Client: The target is a UBP-type domain-containing protein from Percomorphaceae, possibly just one domain: LVDPLSWCPHLDAVKPVPPSGIDVFLPCQDCGSDAENWICLTCYQVFCGRYVNEHMVTHGAVSEHPLVLSFSDLSVWCYLNLLPLSILQVL

The starting antibody Fv is: VH: EVQLLESGGGLVQPGGSLRLSCAASGFSISNNDMAWVRQAPGKGLEWVSLLRHVTGRAYYADSVKGRFTISRDNSKNTLFLQMNRLRVEDTAVYFCVRDGGEFSGYLDLWGRGTLVTVSS VL: DIQMTQSPSTLSASVGDRVTMTCRASQTIYTYLAWYQQKPGKAPKLLIYQTSTLQSGIPSRFSGSGSGTEFTLTISSLQPDDVATYYCQQELSIPTFGLGTKVEIK

In silico complex, binder last:
Amino acid sequence: LVDPLSWCPHLDAVKPVPPSGIDVFLPCQDCGSDAENWICLTCYQVFCGRYVNEHMVTHGAVSEHPLVLSFSDLSVWCYLNLLPLSILQVL
Amino acid sequence: EVQLLESGGGLVQPGGSLRLSCAASGFSISNNDMAWVRQAPGKGLEWVSLLRHVTGRAYYADSVKGRFTISRDNSKNTLFLQMNRLRVEDTAVYFCVRDGGEFSGYLDLWGRGTLVTVSS
Amino acid sequence: DIQMTQSPSTLSASVGDRVTMTCRASQTIYTYLAWYQQKPGKAPKLLIYQTSTLQSGIPSRFSGSGSGTEFTLTISSLQPDDVATYYCQQELSIPTFGLGTKVEIK
Repeated sequence: LVDPLSWCPHLDAVKPVPPSGIDVFLPCQDCGSDAENWICLTCYQVFCGRYVNEHMVTHGAVSEHPLVLSFSDLSVWCYLNLLPLSILQVL
Repeated sequence: EVQLLESGGGLVQPGGSLRLSCAASGFSISNNDMAWVRQAPGKGLEWVSLLRHVTGRAYYADSVKGRFTISRDNSKNTLFLQMNRLRVEDTAVYFCVRDGGEFSGYLDLWGRGTLVTVSS
Repeated sequence: DIQMTQSPSTLSASVGDRVTMTCRASQTIYTYLAWYQQKPGKAPKLLIYQTSTLQSGIPSRFSGSGSGTEFTLTISSLQPDDVATYYCQQELSIPTFGLGTKVEIK
């Protein structure tokens, strides 16, 4: 296991969790896949992983929203550091 | 020391089967996405398959879907590629590789490779 | 599939020369590009990822640049140890590789 970082310079991009919470069963909004999905911690849109249809990686590149949460293991990752972060530090 | 060591290559007739093994040392495959990349003699590199460590999902190149199966044995720290219904165009050196993960699709650790020759 | 086109296929240069080679993607891959060095009979070795980030242990004479669909690998001063084939790979989706640029000493 990779030890999560305690801090990332991009944490300012994290927005408050919506009042509805996070539904980890939501499908990718672009392709409808229920496999390997992530949620953006800035805009709270849900997209699939690189090996499904790469919609979250593409979202990160287009939007520059740096932080995402995995629906698979609830880890938080920063695109710019390419490393996991402690979920407590983000949420 | 971090390394990957492939074995199981050899000469096989078209339609035959072969199972490749990749022993990892210095890190745990249970925590890493692992993949196979092949290189036909004198040719470039072709991604073959990946096993996602978090979900256990397997992904395959279209050229090998339905014929190849990637799997692992975490207790032996070993990745496998079962190759069935082999074709002449499957002839290649097969490399075991470690994938950088969801956000870093580069391949940071490569084994030495094992040669598979499919010939009648 | 995202196709990667490398040029030139073969490049001859003298020791000490500045060497550049290019990689073109069939669609934007933003900055998701890696470069590998492969010597005969050996496995590829990661040189650069995310277009321009040098992998640990790689000499600083190697550098990468580009974005979108056009990318360049540069060796600032070619050394005999750099004789190899160089491959680019897009990191955005399921990996695809260029066909390589073979670098020779003339």

How does it sit?

Consultant: Every structure and outcome here is predicted, with no binding measurements behind it. Numbering is sequential along each chain; binder residues are marked heavy or light, and the rest are the target's.

In CDR-H3, heavy F103 nestles against W38, V68, W77 and Y79, heavy E102 hydrogen-bonds to R50, and heavy D99 to Y51. In CDR-H2, heavy R52 forms a salt bridge with E36. Light Y30, in CDR-L1, rests on helix residues A61 and V62.

Client: How would heavy R52S/S104Q with light Y30P change the interaction?

Consultant: It would weaken it greatly, by prediction. Serine at heavy 52 loses the E36 salt bridge, and proline at light 30 keeps A61 but loses V62. Heavy Q104 gains a hydrogen bond to the L82 backbone, apparently too little compensation.

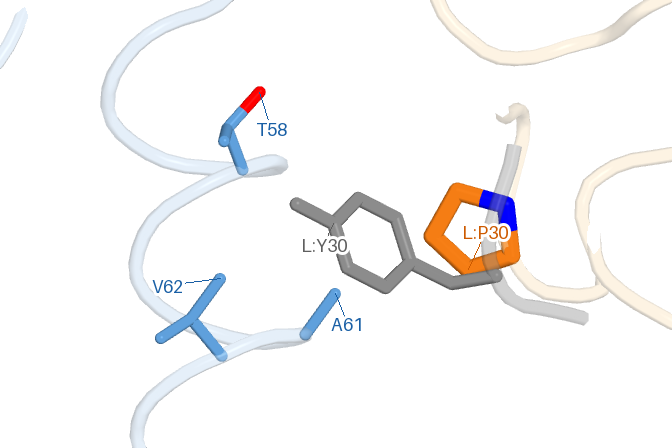
Light Y30P beside target T58, A61 and V62, with the old side chain gray, the new orange and the target blue. Here and below, any dashes link polar atoms that lie close in one sampled model; only those that persist from model to model count as bonds in the text.

Client: Is heavy E102D with light Y30M/Y49R favourable?

Consultant: No, it is predicted to be very unfavourable. No reliable pose emerges. Aspartate keeps heavy E102's charge but shortens its reach, which may disturb the fit against W38, G49 and R50, though the light changes could also be responsible.

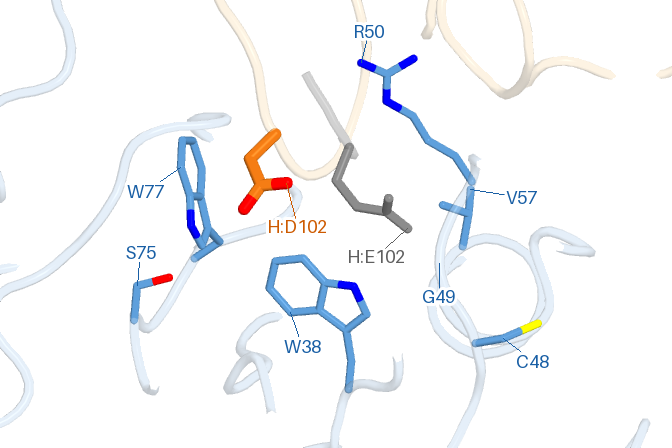
Heavy E102D among target W38, G49, R50 and W77.

Client: Is heavy T55V/Y59W with light Y30W a downgrade from the running best?

Consultant: Yes, a large predicted downgrade, with no trustworthy placement. Valine lacks the hydroxyl that heavy T55 offers E36. The tryptophans may be too bulky where the tyrosines meet Y51 and the helix.

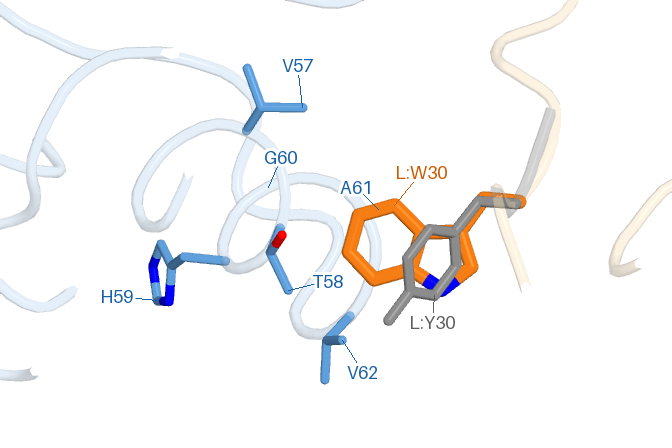
Light Y30W overlaid on the earlier pose, near target T58, A61 and V62.

Client: Would heavy F103Y/S104A with light E91D outcompete the running best?

Consultant: Plausibly not; they are predicted to be evenly matched, so the start stays. Heavy Y103 remains aromatic and keeps V68, W77 and Y79, trading W38 for V57. The other two positions only graze the target, before and after.

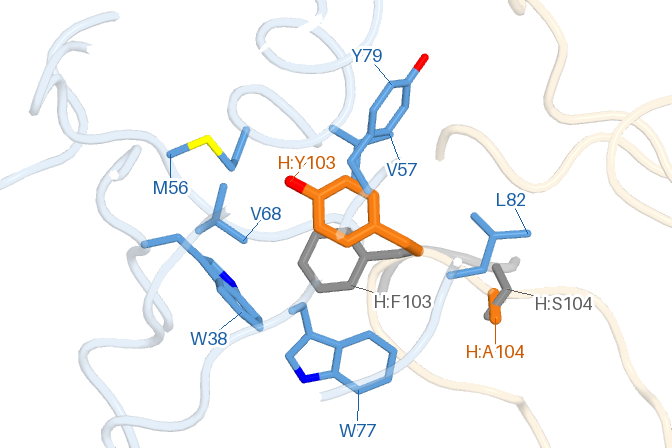
Heavy F103Y/S104A with target W38, V57, W77, Y79 and L82.

Client: What would heavy L50I/V54I/Y106R do to the interaction?

Consultant: It is predicted to change little, and isn't kept. The isoleucines preserve hydrophobic contacts, heavy 50 with Y51 and heavy 54 with S72 and D73. Heavy 106 goes from no steady contact to brushing L82.

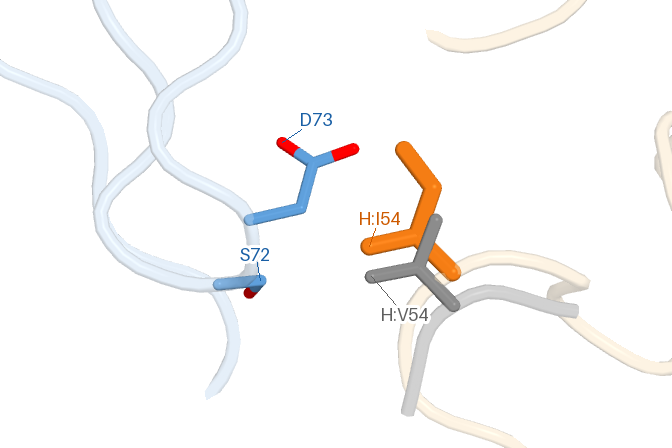
Heavy V54I beside target S72 and D73.

Client: Does heavy N31Y/F103L/S104N favour binding?

Consultant: No, the prediction is unfavourable. Heavy 31 still meets L1, and heavy 104 stays marginal. Leucine at heavy 103 keeps the aromatic neighbours but loses V68. These modest shifts don't clearly explain the decline.

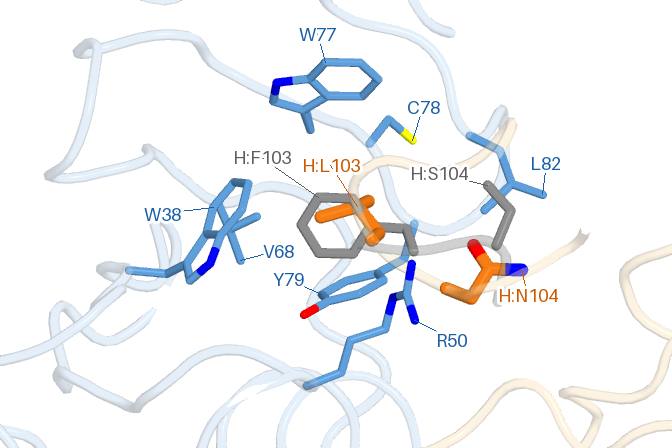
Heavy F103L/S104N with target W38, V68, W77 and Y79.

Client: Should heavy Y59M/G105I with light Y30L count as a downgrade?

Consultant: Yes, a severe one in the prediction, which finds no dependable pose. The rings lying against Y51, V52 and the helix are removed, and isoleucine at heavy 105 may crowd R50, which glycine only skims.

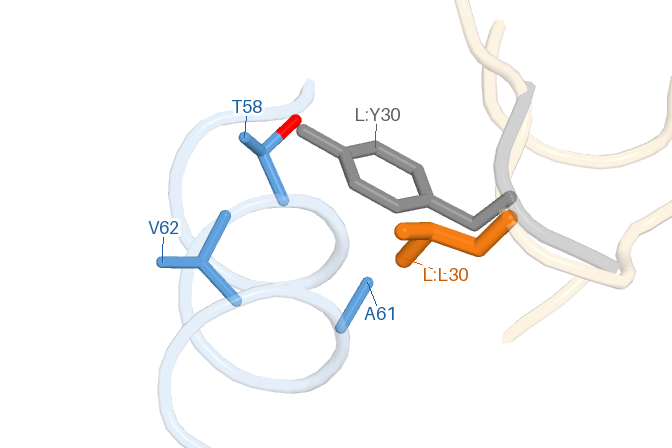
Light Y30L overlaid on the earlier pose, near target T58, A61 and V62.

Client: Would heavy Y106F with light Y49I/L92Q beat the running best?

Consultant: No, it is expected to lose. Heavy F106 and light I49 both gain contact with L82, but polar glutamine at light 92 gives up leucine's packing on V57. Heavy T55 and heavy R57 also lose E36, so the costs may extend across the interface.

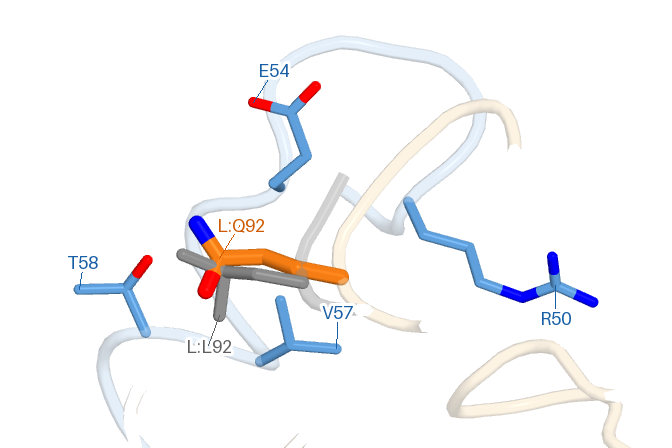
Light L92Q among target R50, E54, V57 and T58.

Client: How would heavy E102D/F103K with light I94A affect binding?

Consultant: It would sharply weaken predicted binding, leaving the pose uncertain. Lysine brings charge to the hydrophobic patch around W77, which is probably costly. Heavy 102 is shortened again, and light 94 shrinks beside R50 and Y51.

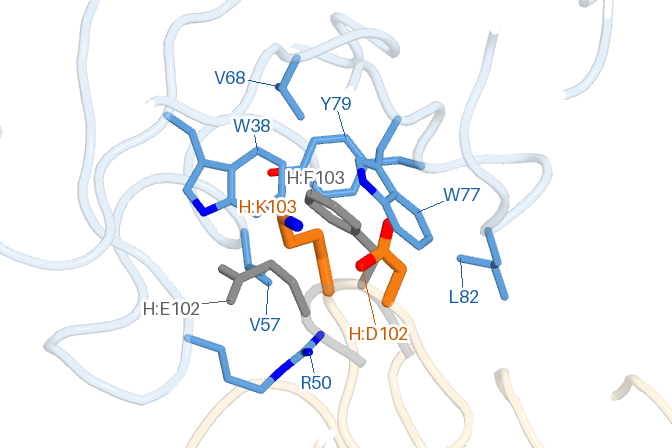
Heavy E102D/F103K overlaid on the earlier pose, near target W38, R50, W77 and Y79.

Client: Is heavy L50K/G105Q with light I94W a favourable combination?

Consultant: No, strongly unfavourable as modelled, with no convincing complex. Heavy L50 gives Y51 a nonpolar neighbour, and the other two positions lie near R50. Added charge and bulk may not fit there.

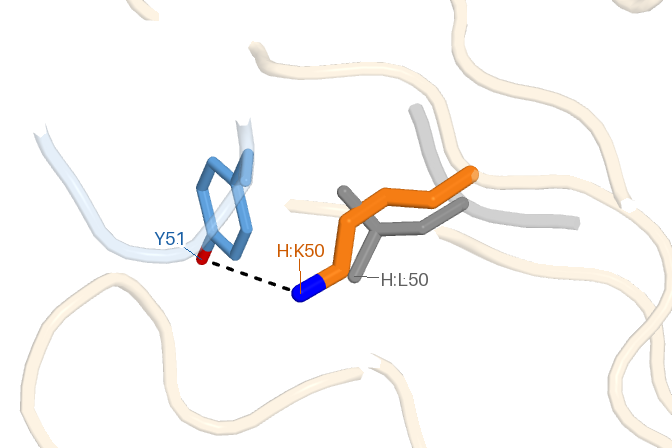
Heavy L50K beside target Y51.

Client: Is heavy G101T/F103V with light P95M a step down?

Consultant: No, a predicted upgrade, and it becomes the running best. Heavy 101 trades its backbone hydrogen bond to R50 for packing on W77, which heavy E102 now also reaches. Heavy V103 keeps W77 and Y79, leaves W38 and V68, and gains L82. Light M95 newly brushes Y51. Sharing W77 among several loop residues may help, but no change can take sole credit.

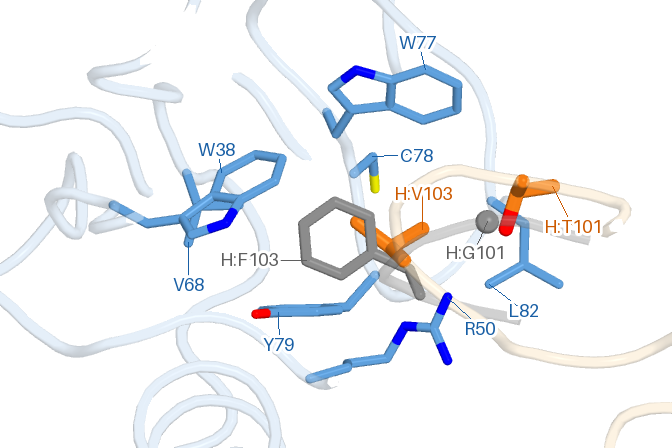
Heavy G101T/F103V with target R50, W77, Y79 and L82.

Client: Would adding heavy N32K with light E91K/I94M outcompete that design?

Consultant: No, it is predicted to lose badly, without a settled pose. In the running best, heavy N32 hydrogen-bonds to the L1 backbone, light E91 makes a backbone hydrogen bond to R50, and light I94 lies against Y51. Lysine at light 91 may repel the positive R50.

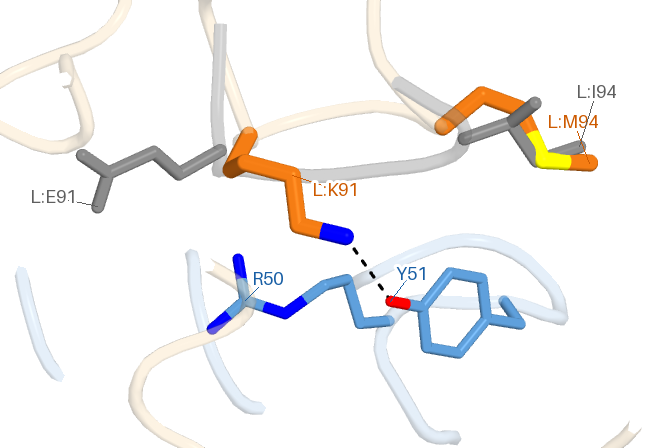
Light E91K/I94M beside target R50 and Y51.

Client: How would heavy F27L/Y59A with light Y30R alter the interaction?

Consultant: It would weaken it, in the prediction. Alanine removes heavy Y59's hydrogen bond to E36 and contact with Y51, a plausible cause. Light R30 bonds to the V57 backbone but surrenders T58 and V62. Heavy 27 stays off the interface.

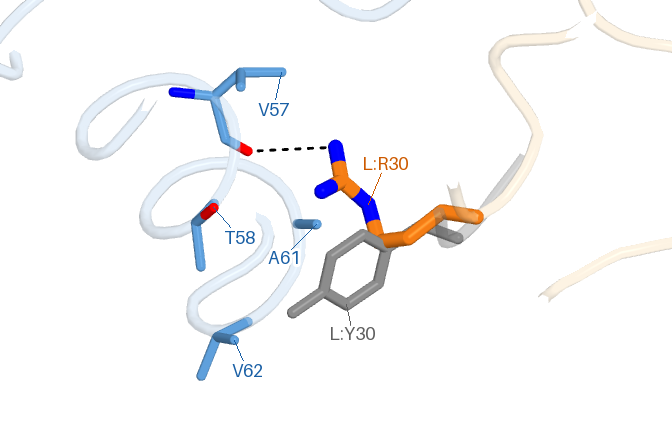
Light Y30R with target V57, T58, A61 and V62.

Client: Is heavy N31L/D99I with light S93D favourable for binding?

Consultant: No, it is computed to be very unfavourable, and its placement is unresolved. Isoleucine cannot reproduce heavy D99's salt bridge with R50 or hydrogen bond to Y51. Light D93 would put an acid beside E54, inviting repulsion. Heavy N31 has little contact to lose.

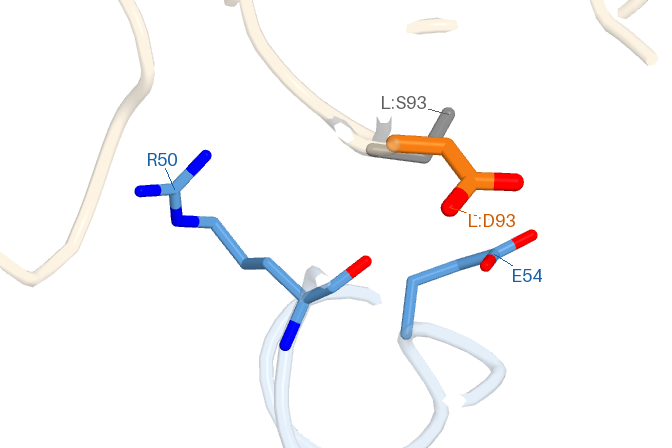
Light S93D overlaid on the earlier pose, near target R50 and E54.

Client: Does heavy N32Y/S104R/G105P amount to a downgrade?

Consultant: Yes, a predicted downgrade. Heavy 32 swaps its hydrogen bond to L1 for packing, heavy R104 stays on L82, and heavy P105 presses on R50. Heavy E102 loses W77 and heavy D99 its salt bridge. Proline's rigidity or positive charge near R50 may unsettle the loop.

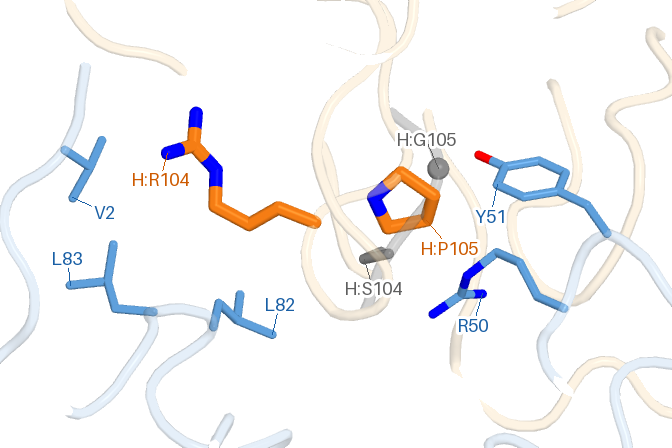
Heavy S104R/G105P with target R50, Y51 and L82.

Client: Would heavy S28T/R52N/S104Y win against the running best?

Consultant: No, the modelling suggests it would lose. Heavy Y104 adds hydrogen bonds with R50 and Y79, while heavy 28 remains out of contact. But heavy N52 replaces the E36 salt bridge with a neutral hydrogen bond. As in the first round, losing that charge pair may outweigh the gains.

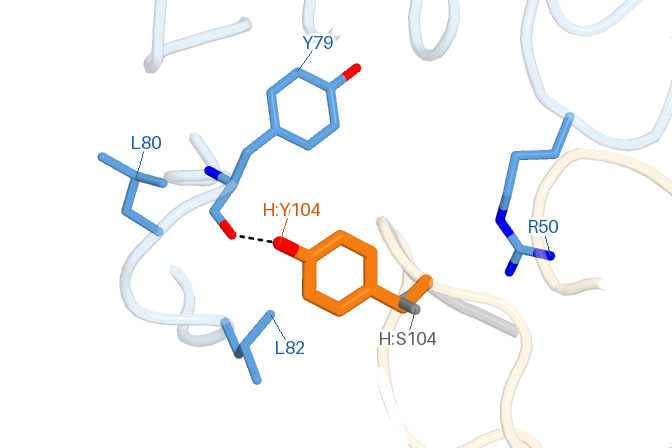
Heavy S104Y among target R50, Y79 and L82.

Client: How would heavy N32F/S104D/G105A change the interaction?

Consultant: It is predicted to strengthen it, and becomes the running best. The new side chains only graze the target: heavy F32 loses the L1 hydrogen bond, heavy D104 eases off L82, and heavy A105 skims R50 and Y51. Heavy D99 also loses its salt bridge. However, heavy V103 gains W38, and both it and light L92 add backbone hydrogen bonds to R50. The benefit may be indirect, through better loop seating or extra negative charge near R50.

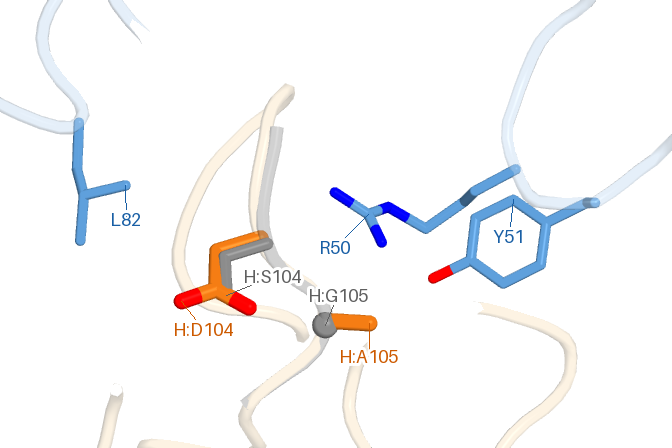
Heavy S104D/G105A beside target R50, Y51 and L82.

Client: Is heavy Y59T/E102F with light S93Y favourable?

Consultant: No, the prediction is far worse, with no credible pose. Threonine probably cannot span E36 and Y51 as heavy Y59 does. The new rings may fit poorly where heavy E102 meets W38 and W77, and light S93 meets E54.

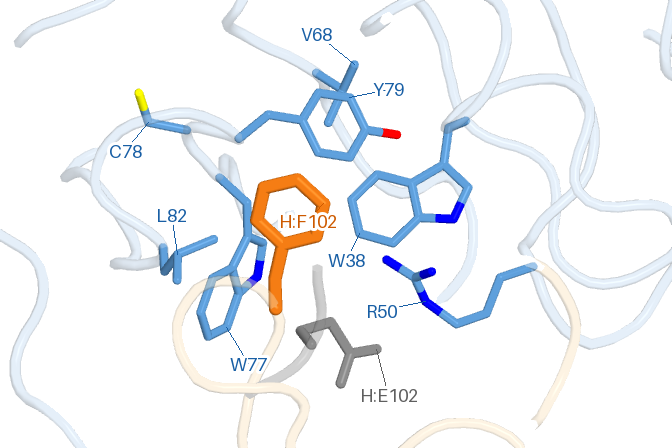
Heavy E102F overlaid on the earlier pose, near target W38, R50 and W77.

Client: Which design is best overall?

Consultant: The one carrying heavy N32F/G101T/F103V/S104D/G105A and light P95M. It is predicted to bind far better than the start, with a confidently modelled interface: VH: EVQLLESGGGLVQPGGSLRLSCAASGFSISNFDMAWVRQAPGKGLEWVSLLRHVTGRAYYADSVKGRFTISRDNSKNTLFLQMNRLRVEDTAVYFCVRDGTEVDAYLDLWGRGTLVTVSS VL: DIQMTQSPSTLSASVGDRVTMTCRASQTIYTYLAWYQQKPGKAPKLLIYQTSTLQSGIPSRFSGSGSGTEFTLTISSLQPDDVATYYCQQELSIMTFGLGTKVEIK

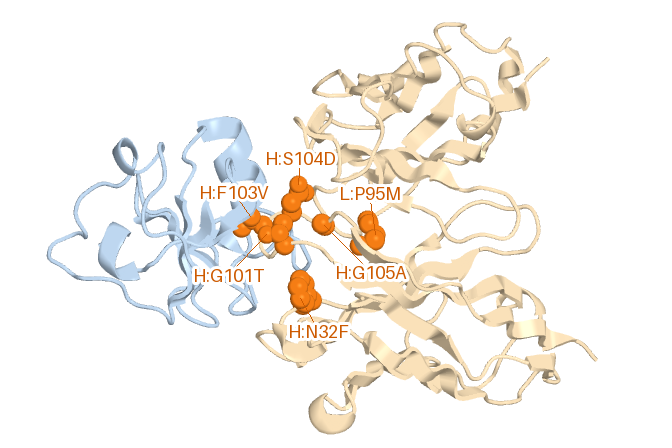
The final complex, with the target pale blue, the binder pale orange and side chains that differ from the start as orange spheres.

Client: What does this target want from a binder?

Consultant: Changes come in groups, so individual preferences are inferences. Around E36, the predictions favour a positive arginine at heavy 52, supported by hydroxyl-bearing heavy T55 and heavy Y59. Y51 suits nonpolar neighbours at heavy 50 and light 94, plus a hydrogen bond from heavy D99.

For the patch around W38, W77 and Y79, they favour glutamate at heavy 102 and a hydrophobic residue at heavy 103, where valine suffices alongside heavy T101 and light M95. R50 takes backbone hydrogen bonds from both chains, with acidic heavy D104 and small heavy A105 nearby. The helix suits tyrosine at light 30 and leucine at light 92.

They disfavour variants that add positive charge near R50, Y51 or the aromatic patch, put bulk at heavy 105, or replace heavy R52, heavy Y59, heavy E102 or light Y30. Extra contacts elsewhere don't appear to repay the loss of those anchors.